The target is a DUF2185 domain-containing protein from Nocardioides bruguierae: MDEEHGAETDPRTDPRTGAGLGVSVSRRVHEGERPGYVVRDEPLGPHDSGWQLLVGDETPAELDDPFAIAVLPLAEVARRWPALAAVLRDGPLGGEWVRDAASGRYVPRPGEA

The starting binder is an antibody Fv: VH: EVQLEESGGGLVTPGGSLRLSCAASGYTEDADLDSWVRQTPEKRLEWVAFILNNLGLMSYPDTVKGRFTISRDDAKNTLYLQMSSLQSEDTAMYYCTRKAPGPKDYWGRGTTLTVSS VL: QAVVTQESALTTSPGETVTLTCRSSTGADTPRQYVNWVQEKPDHLFTGLIGANDNRMAGVPVRFSGSLIGGKAALTITGAQTEDEAIYFCALVDRKAQVFGGGTKLTVL

This is the structural model for those sequences.
């Protein structure tokens, strides 16, 4: 059983998961905080989607802690945070997005376009 | 307290293969970040692989991608680097490292790989 | 592609404060990246000093401190000792890569 907090479904046995692709998330995102910072990198393996989600204000110590990195199924990310759907569908490799608090939309990170 | 010891280095001809091992002793954590880093004869440090052990996430620079594979045997508390298609530019001292909670950043003493005809 | 730049060499004296700098061509102030520092002493003895920009590793003397200000990382040795003569590498780190600088040779006369 995965240690996922909110979904209650083991993604390894759910036929609707996106072929086992995983999204790297900080501990705070894994525990339910809304993502504020999104990155698309090259996948690190056959089951890695290449997506990374952070709240956006994690301390460097939180990022450097191996125990503070977790994985969520891509399908669960899409269900849990529908506002990410457009980014997950259309976002280019190497892209970075930030959640705009006023609109709730994810926009390209300033200076990185 | 963790101690890391690399082994398996040696002399290999170009195109050859070799597996490096890194034995860890002492206490270990499930979520360790393990890496292989090499120091070239020009004294440059280059990471060549890492693995986040509990997530199976692995990364390699383009210079070794497809030729090097990092792996870990948790039962033996041993990290491996399988290397193939070795070239002269792979000549270096190879170190294993482990970053663990605490905060701890352990380095081994290294093992030498020489690729030469 | 990030390029990480360090001073090639610095000289200090026992008791002095010296600062080594580490600069990335892409900056180190994104939410997903941080800087680590490693010391190399003779006979290939590597010691991790600072992780996560400013987090001193266990057992590292308090005279070593790290900082990241304005996208520039620094390692400061307050009250340098003769045994601090070494080569110091910084690395820019994120989920997918570690990029080392060329190293700074610190001489303590």
């Amino acid at each position: 059983m995965d240690e996922e907090h909110g979904a209650e479904t083991d993604p390894r046995t759910d036929p609707r998961t996106g072929a086992g692709l995983g999204v790297s998330v900080s501990r705070r995102v894994h525990e339910g905080e809304r993502p504020g910072y999104v990155v698309r990198d090259e996948p690190l393996g056959p089951h890695d989607s290449g997506w990374q989600l952070l709240v956006g204000d994690e301390t460097p110590a939180e990022l450097d802690d191996p125990f503070a990195i977790a994985v969520l199924p891509l399908a669960e990310v899409a269900r849990r945070w529908p506002a990410l759907a457009a980014v997950l569908r259309d976002g280019p490799l190497g892209g970075e997005w930030v959640r705009d608090a006023a609109s709730g939309r994810y926009v390209p990170r300033p200076g990185e376009a | 307290e963790v101690q890391l010891e690399e082994s398996g280095g040696g002399l290999v001809t170009p195109g050859g293969s070799l597996r490096l091992s890194c034995a860890a002793s002492g206490y270990t954590e499930d979520a360790d970040l393990d890496s292989w880093v090499r120091q070239t004869p020009e004294k440059r440090l280059e990471w060549v692989a890492f693995i986040l052990n509990n997530l199976g996430l692995m990364s390699y620079p383009d210079t070794v991608k497809g030729r090097f594979t990092i792996s870990r045997d948790d039962a033996k508390n041993t990290l491996y680097l399988q290397m193939s298609s070795l070239q002269s530019e792979d000549t270096a001292m190879y170190y294993c490292t482990r970053k663990a909670p605490g905060p701890k950043d352990y380095w081994g003493r290294g093992t030498t790989l020489t690729v030469s005809s | 592609q990030a390029v990480v730049t360090q001073e090639s060499a610095l000289t200090t004296s026992p008791g002095e404060t010296v600062t080594l700098t580490c600069r990335s061509s892409t900056g180190a102030d994104t939410p997903r990246q941080y800087v680590n520092w490693v010391q190399e002493k003779p006979d290939h003895l590597f010691t991790g000093l600072i992780g996560a920009n400013d987090n001193r590793m266990a057992g590292v003397p308090v005279r070593f401190s790290g900082s990241l200000i304005g996208g520039k990382a620094a390692l400061t040795i307050t009250g340098a000792q003769t045994e601090d003569e070494a080569i110091y590498f910084c690395a820019l780190v994120d989920r997918k890569a570690q990029v080392f600088g060329g190293g700074t040779k610190l001489t303590v006369l």

H: and L: mark the binder's heavy and light chains, and unprefixed residues belong to the target. Numbering runs sequentially along each chain.

The site combines acidic residues (Asp41, Asp48, Asp64) with nonpolar surfaces, including Tyr37, Val39, Leu44, Pro66, Phe67 and Ile69. All structures and binding effects here are computed, not measured. Each trial makes one or more swaps in the parent sequence, the best design so far.

## Trial 1: H:Leu57

What does H:p.Leu57Lys do in CDR-H2?

Result: Predicted binding is much weaker, and the parent sequence stays. The leucine rests against Asp48. Lysine could in principle pair with that acid, but no reliable pose emerges, so a nearby opposite charge seems insufficient.

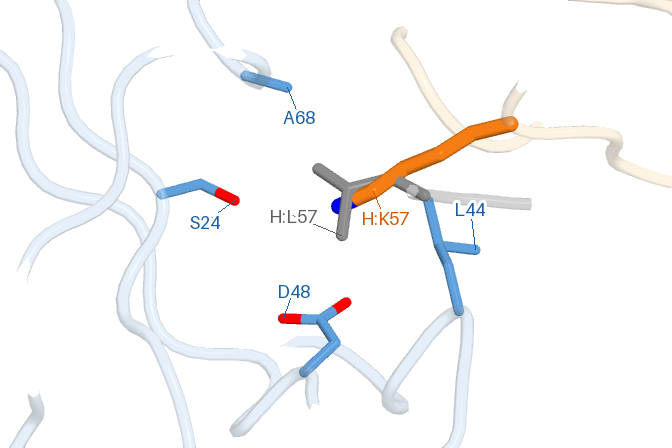
H:p.Leu57Lys near Leu44 and Asp48, with the old side chain gray, the new one orange and target residues blue. Throughout, dashed lines are the polar contacts of just the one model drawn; the text goes by what most predictions agree on, which may be fewer bonds.

## Trial 2: H:Ala31 and L:Arg95

How does H:p.Ala31Ser/L:p.Arg95Lys fare in CDR-H1 and CDR-L3?

Result: Predicted affinity is far lower, so neither swap is kept. The alanine touches Pro66 and Phe67. The arginine hydrogen-bonds to Ser24, salt-bridges Asp48 and lies against Leu44 and Gln52. Lysine may lack the hydrogen-bonding range of arginine's guanidinium, but the variant cannot be placed confidently, and either swap could be responsible.

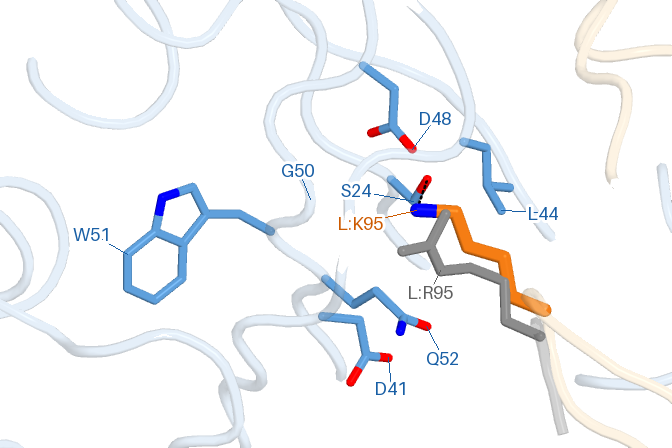
L:p.Arg95Lys with Ser24, Leu44, Asp48 and Gln52.

## Trial 3: H:Ala31 and L:Arg32

What follows from H:p.Ala31His/L:p.Arg32Ile in CDR-H1 and CDR-L1?

Result: Predicted binding is greatly reduced, with no dependable pose, and the pair is dropped. The arginine salt-bridges Asp41 and Glu96 and hydrogen-bonds to Tyr37, which isoleucine's side chain cannot do. Histidine might also crowd Pro66 and Phe67.

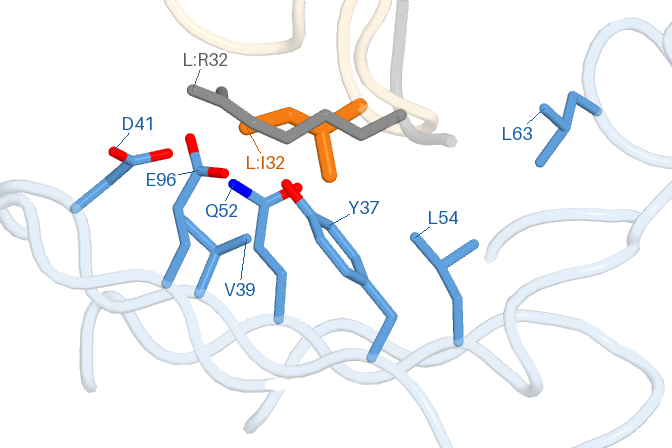
L:p.Arg32Ile with Tyr37, Asp41 and Glu96.

## Trial 4: L:Pro31 and L:Arg32

How does CDR-L1 respond to L:p.Pro31Glu/L:p.Arg32Lys?

Result: The variant has far weaker predicted binding and is set aside. Both original residues lean on Tyr37, while the new contacts are uncertain. Losing proline may loosen the loop, or lysine may fail to reproduce arginine's bonds despite keeping its charge.

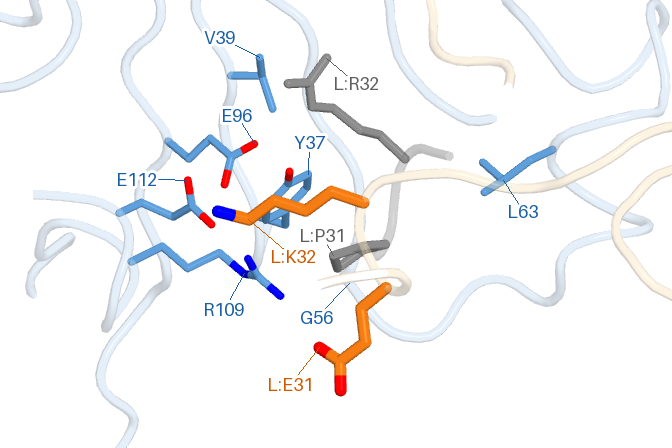
L:p.Pro31Glu/L:p.Arg32Lys laid onto the earlier pose, near Tyr37, Val39 and Glu96.

## Trial 5: L:Asn53

What is the effect of L:p.Asn53Asp in CDR-L2?

Result: Predicted affinity is much lower, so asparagine stays. It touches Pro60, and aspartate offers a similar shape with a negative charge. The variant has no trustworthy pose, and that contact does not explain the loss.

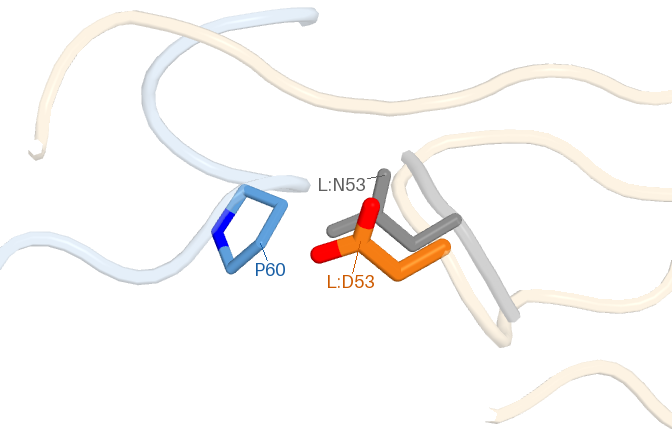
L:p.Asn53Asp beside Pro60.

## Trial 6: H:Leu55 and L:Tyr34

What happens with H:p.Leu55Gly/L:p.Tyr34Phe in CDR-H2 and CDR-L1?

Result: Predicted binding is sharply reduced, and both swaps are discarded. Glycine removes the side chain covering Ile69 and Val71, while phenylalanine lacks the hydroxyl of a tyrosine that hydrogen-bonds to Asp64. Either loss could matter, and the new pose is unresolved.

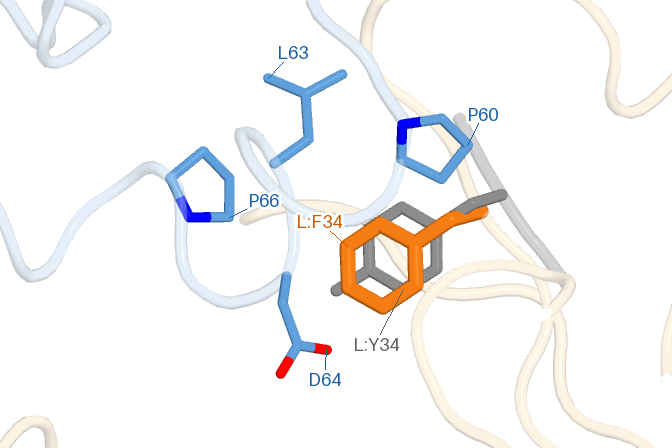
L:p.Tyr34Phe with Leu63 and Asp64.

## Trial 7: H:Met58 and H:Pro101

What does H:p.Met58Phe/H:p.Pro101Arg do in CDR-H2 and CDR-H3?

Result: Predicted binding is improved, and both swaps enter the parent sequence. Methionine only grazes Leu44, whereas phenylalanine lies against Gly45 and Pro46 and forms a backbone-to-backbone hydrogen bond with Leu44. Arginine retains proline's contact with Phe67.

Elsewhere, H:Leu33 and H:Lys99 gain Pro66, H:Phe50 gains Leu44, and H:Leu52 loses Ile69. The flat ring plausibly settles CDR-H2 against the target loop, though neither swap is tested alone.

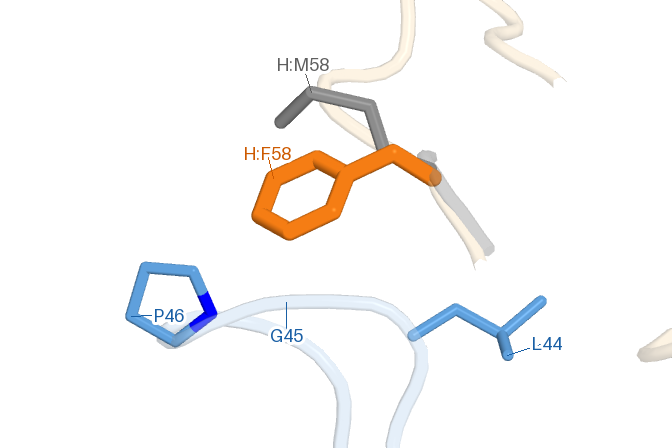
H:p.Met58Phe with Leu44, Gly45 and Pro46.

## Trial 8: L:Gly51 and L:Asn55

How does L:p.Gly51Asn/L:p.Asn55Phe fare in the framework and CDR-L2?

Result: Predicted affinity is higher, and the pair is carried forward. Position L:51 only brushes Asp64 before and after. Phenylalanine gives up asparagine's contact with Ala61 and finds no steady partner. L:Ala52 trades Asp64 for Ala61, and H:Phe50 leaves Leu44. These shifts do not clearly explain the gain.

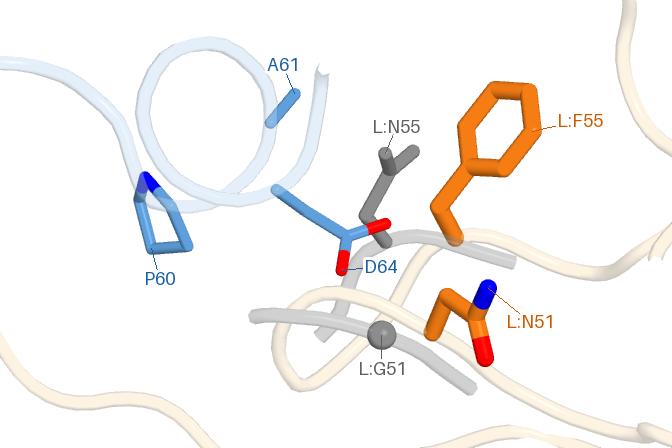
L:p.Gly51Asn/L:p.Asn55Phe with Pro60, Ala61 and Asp64.

## Trial 9: L:Lys96

What follows from L:p.Lys96Tyr in CDR-L3?

Result: Predicted binding is stronger, so tyrosine joins the parent sequence. Lysine's salt bridge to Asp41 gives way to hydrogen bonds with the backbone of Leu63 and Asp65, plus packing against Asp64, Pro66 and Ile69. A ring with a polar tip appears to suit this mix of nonpolar surface and exposed backbone. Among nearby adjustments, L:Arg32 exchanges its bonds to Tyr37 and Glu96 for a hydrogen bond to Gln52 and contact with Leu63.

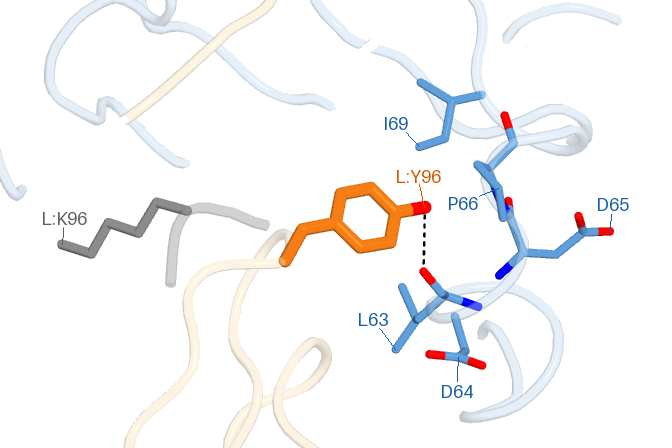
L:p.Lys96Tyr with Leu63, Asp65, Pro66 and Ile69, the old binder laid onto the new pose.

## Trial 10: H:Leu52 and L:Pro31

What happens with H:p.Leu52Phe/L:p.Pro31Ile in CDR-H2 and CDR-L1?

Result: Predicted binding is essentially unchanged, and the parent sequence stands. Phenylalanine meets Pro66 and Ile69, which leucine scarcely reaches. Isoleucine keeps Tyr37 and trades Gly56 for Arg109, while L:Asp29 loses its backbone hydrogen bond to Arg109. Gains and losses may cancel.

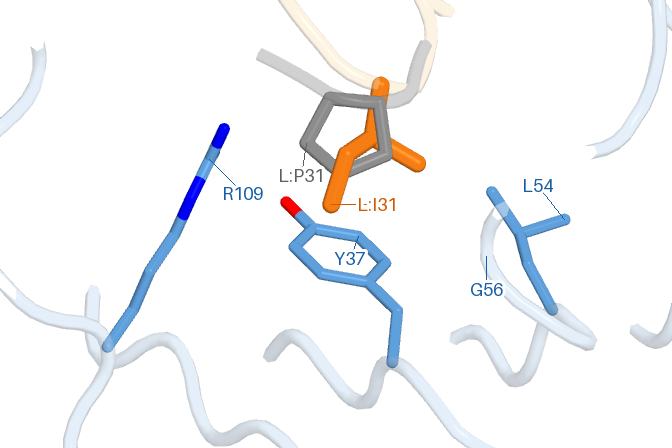
L:p.Pro31Ile with Tyr37, Gly56 and Arg109.

## Trial 11: H:Ala31 and H:Lys99

What is the effect of H:p.Ala31Val/H:p.Lys99Val in CDR-H1 and CDR-H3?

Result: Predicted affinity is far lower, with no convincing pose, and the pair is rejected. The lysine salt-bridges Asp64 and touches Pro66, and valine has neither its charge nor its reach. Added bulk at H:31, beside Phe67, may also contribute.

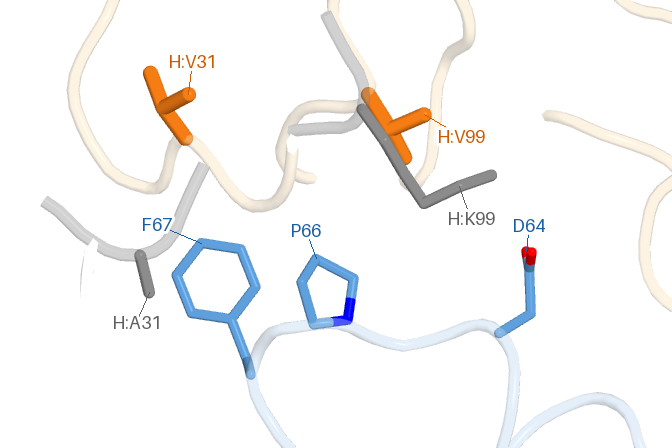
H:p.Ala31Val/H:p.Lys99Val laid onto the earlier pose, near Asp64, Pro66 and Phe67.

## Trial 12: H:Lys99 and H:Arg101

How does CDR-H3 respond to H:p.Lys99Ile/H:p.Arg101Met?

Result: Much weaker predicted binding leaves the parent sequence in place. Isoleucine cannot salt-bridge Asp64, and methionine replaces the arginine lying against Phe67. Removing positive charge opposite an acidic target is a plausible cause, though the pose is too uncertain to tell.

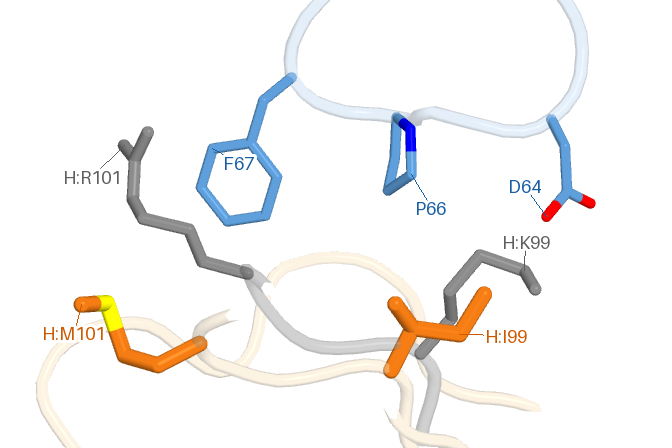
H:p.Lys99Ile/H:p.Arg101Met laid onto the earlier pose, near Asp64, Pro66 and Phe67.

## Trial 13: L:Asn53

What does L:p.Asn53Asp do in the current CDR-L2?

Result: Predicted affinity is about the same, and the swap is not kept. Both residues touch Pro60. The same swap is very costly in trial 5, so the intervening changes may make the interface more tolerant.

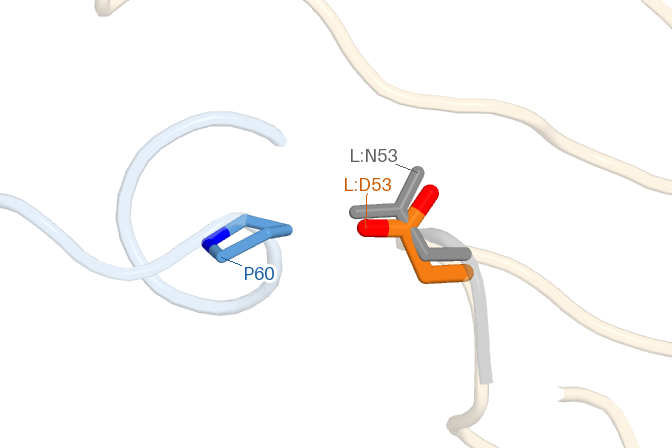
L:p.Asn53Asp beside Pro60.

## Trial 14: H:Glu29

How does H:p.Glu29Arg fare in CDR-H1?

Result: The swap leaves predicted binding about unchanged, so glutamate stays. It rests on Phe67, which arginine only skims. Neither forms a salt bridge with the target, suggesting that charge matters little here.

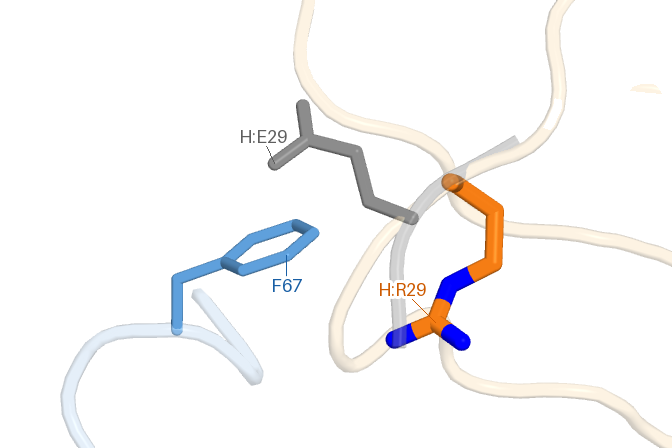
H:p.Glu29Arg beside Phe67.

## Trial 15: L:Arg95

What follows from L:p.Arg95Leu in CDR-L3?

Result: Predicted binding is greatly reduced, and arginine is retained. It now salt-bridges Asp41, hydrogen-bonds to Ser24 and touches Leu44 and Gln52. The variant cannot be placed reliably, probably because leucine offers packing without those polar bonds.

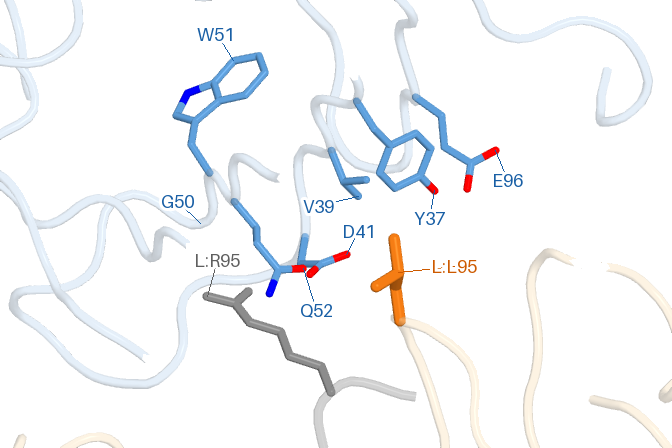
L:p.Arg95Leu laid onto the earlier pose, near Asp41 and Gln52.

## What the target wants

The best design, from trial 9, is: VH: EVQLEESGGGLVTPGGSLRLSCAASGYTEDADLDSWVRQTPEKRLEWVAFILNNLGLFSYPDTVKGRFTISRDDAKNTLYLQMSSLQSEDTAMYYCTRKARGPKDYWGRGTTLTVSS VL: QAVVTQESALTTSPGETVTLTCRSSTGADTPRQYVNWVQEKPDHLFTGLINANDFRMAGVPVRFSGSLIGGKAALTITGAQTEDEAIYFCALVDRYAQVFGGGTKLTVL

It carries H:p.Met58Phe/H:p.Pro101Arg/L:p.Gly51Asn/L:p.Asn55Phe/L:p.Lys96Tyr, and its predicted binding is far stronger than at the start. In its confidently modelled interface, L:Asn51 also hydrogen-bonds to Asp64.

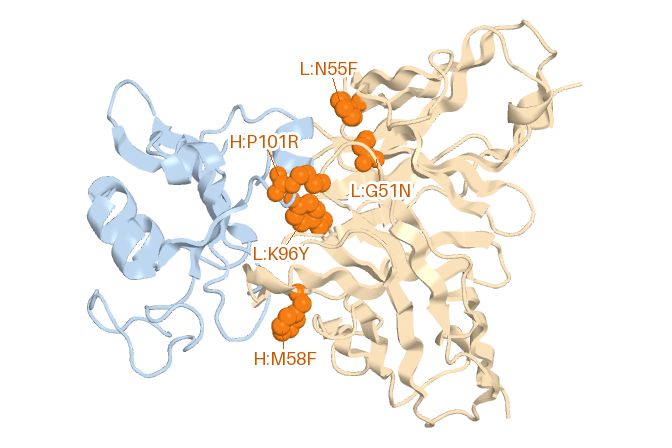
The final complex, with the target pale blue, the binder pale orange and changed side chains as orange spheres.

The predictions favor long, positive side chains facing the acids: L:Arg32 and L:Arg95 at Asp41, and H:Lys99 at Asp64. They favor tyrosines that both pack and hydrogen-bond at L:34 and L:96, along Leu63 to Pro66. Nonpolar side chains suit CDR-H2, with H:Leu55 on Ile69 and Val71, H:Leu57 on Leu44, and H:Phe58 on Gly45 and Pro46.

Of these, only H:Leu57, L:Arg95 and L:Tyr96 are supported by single swaps. The predictions argue against lysine at H:57 and leucine at L:95 and, less directly, against replacing L:Arg32 or H:Lys99 or enlarging H:Ala31.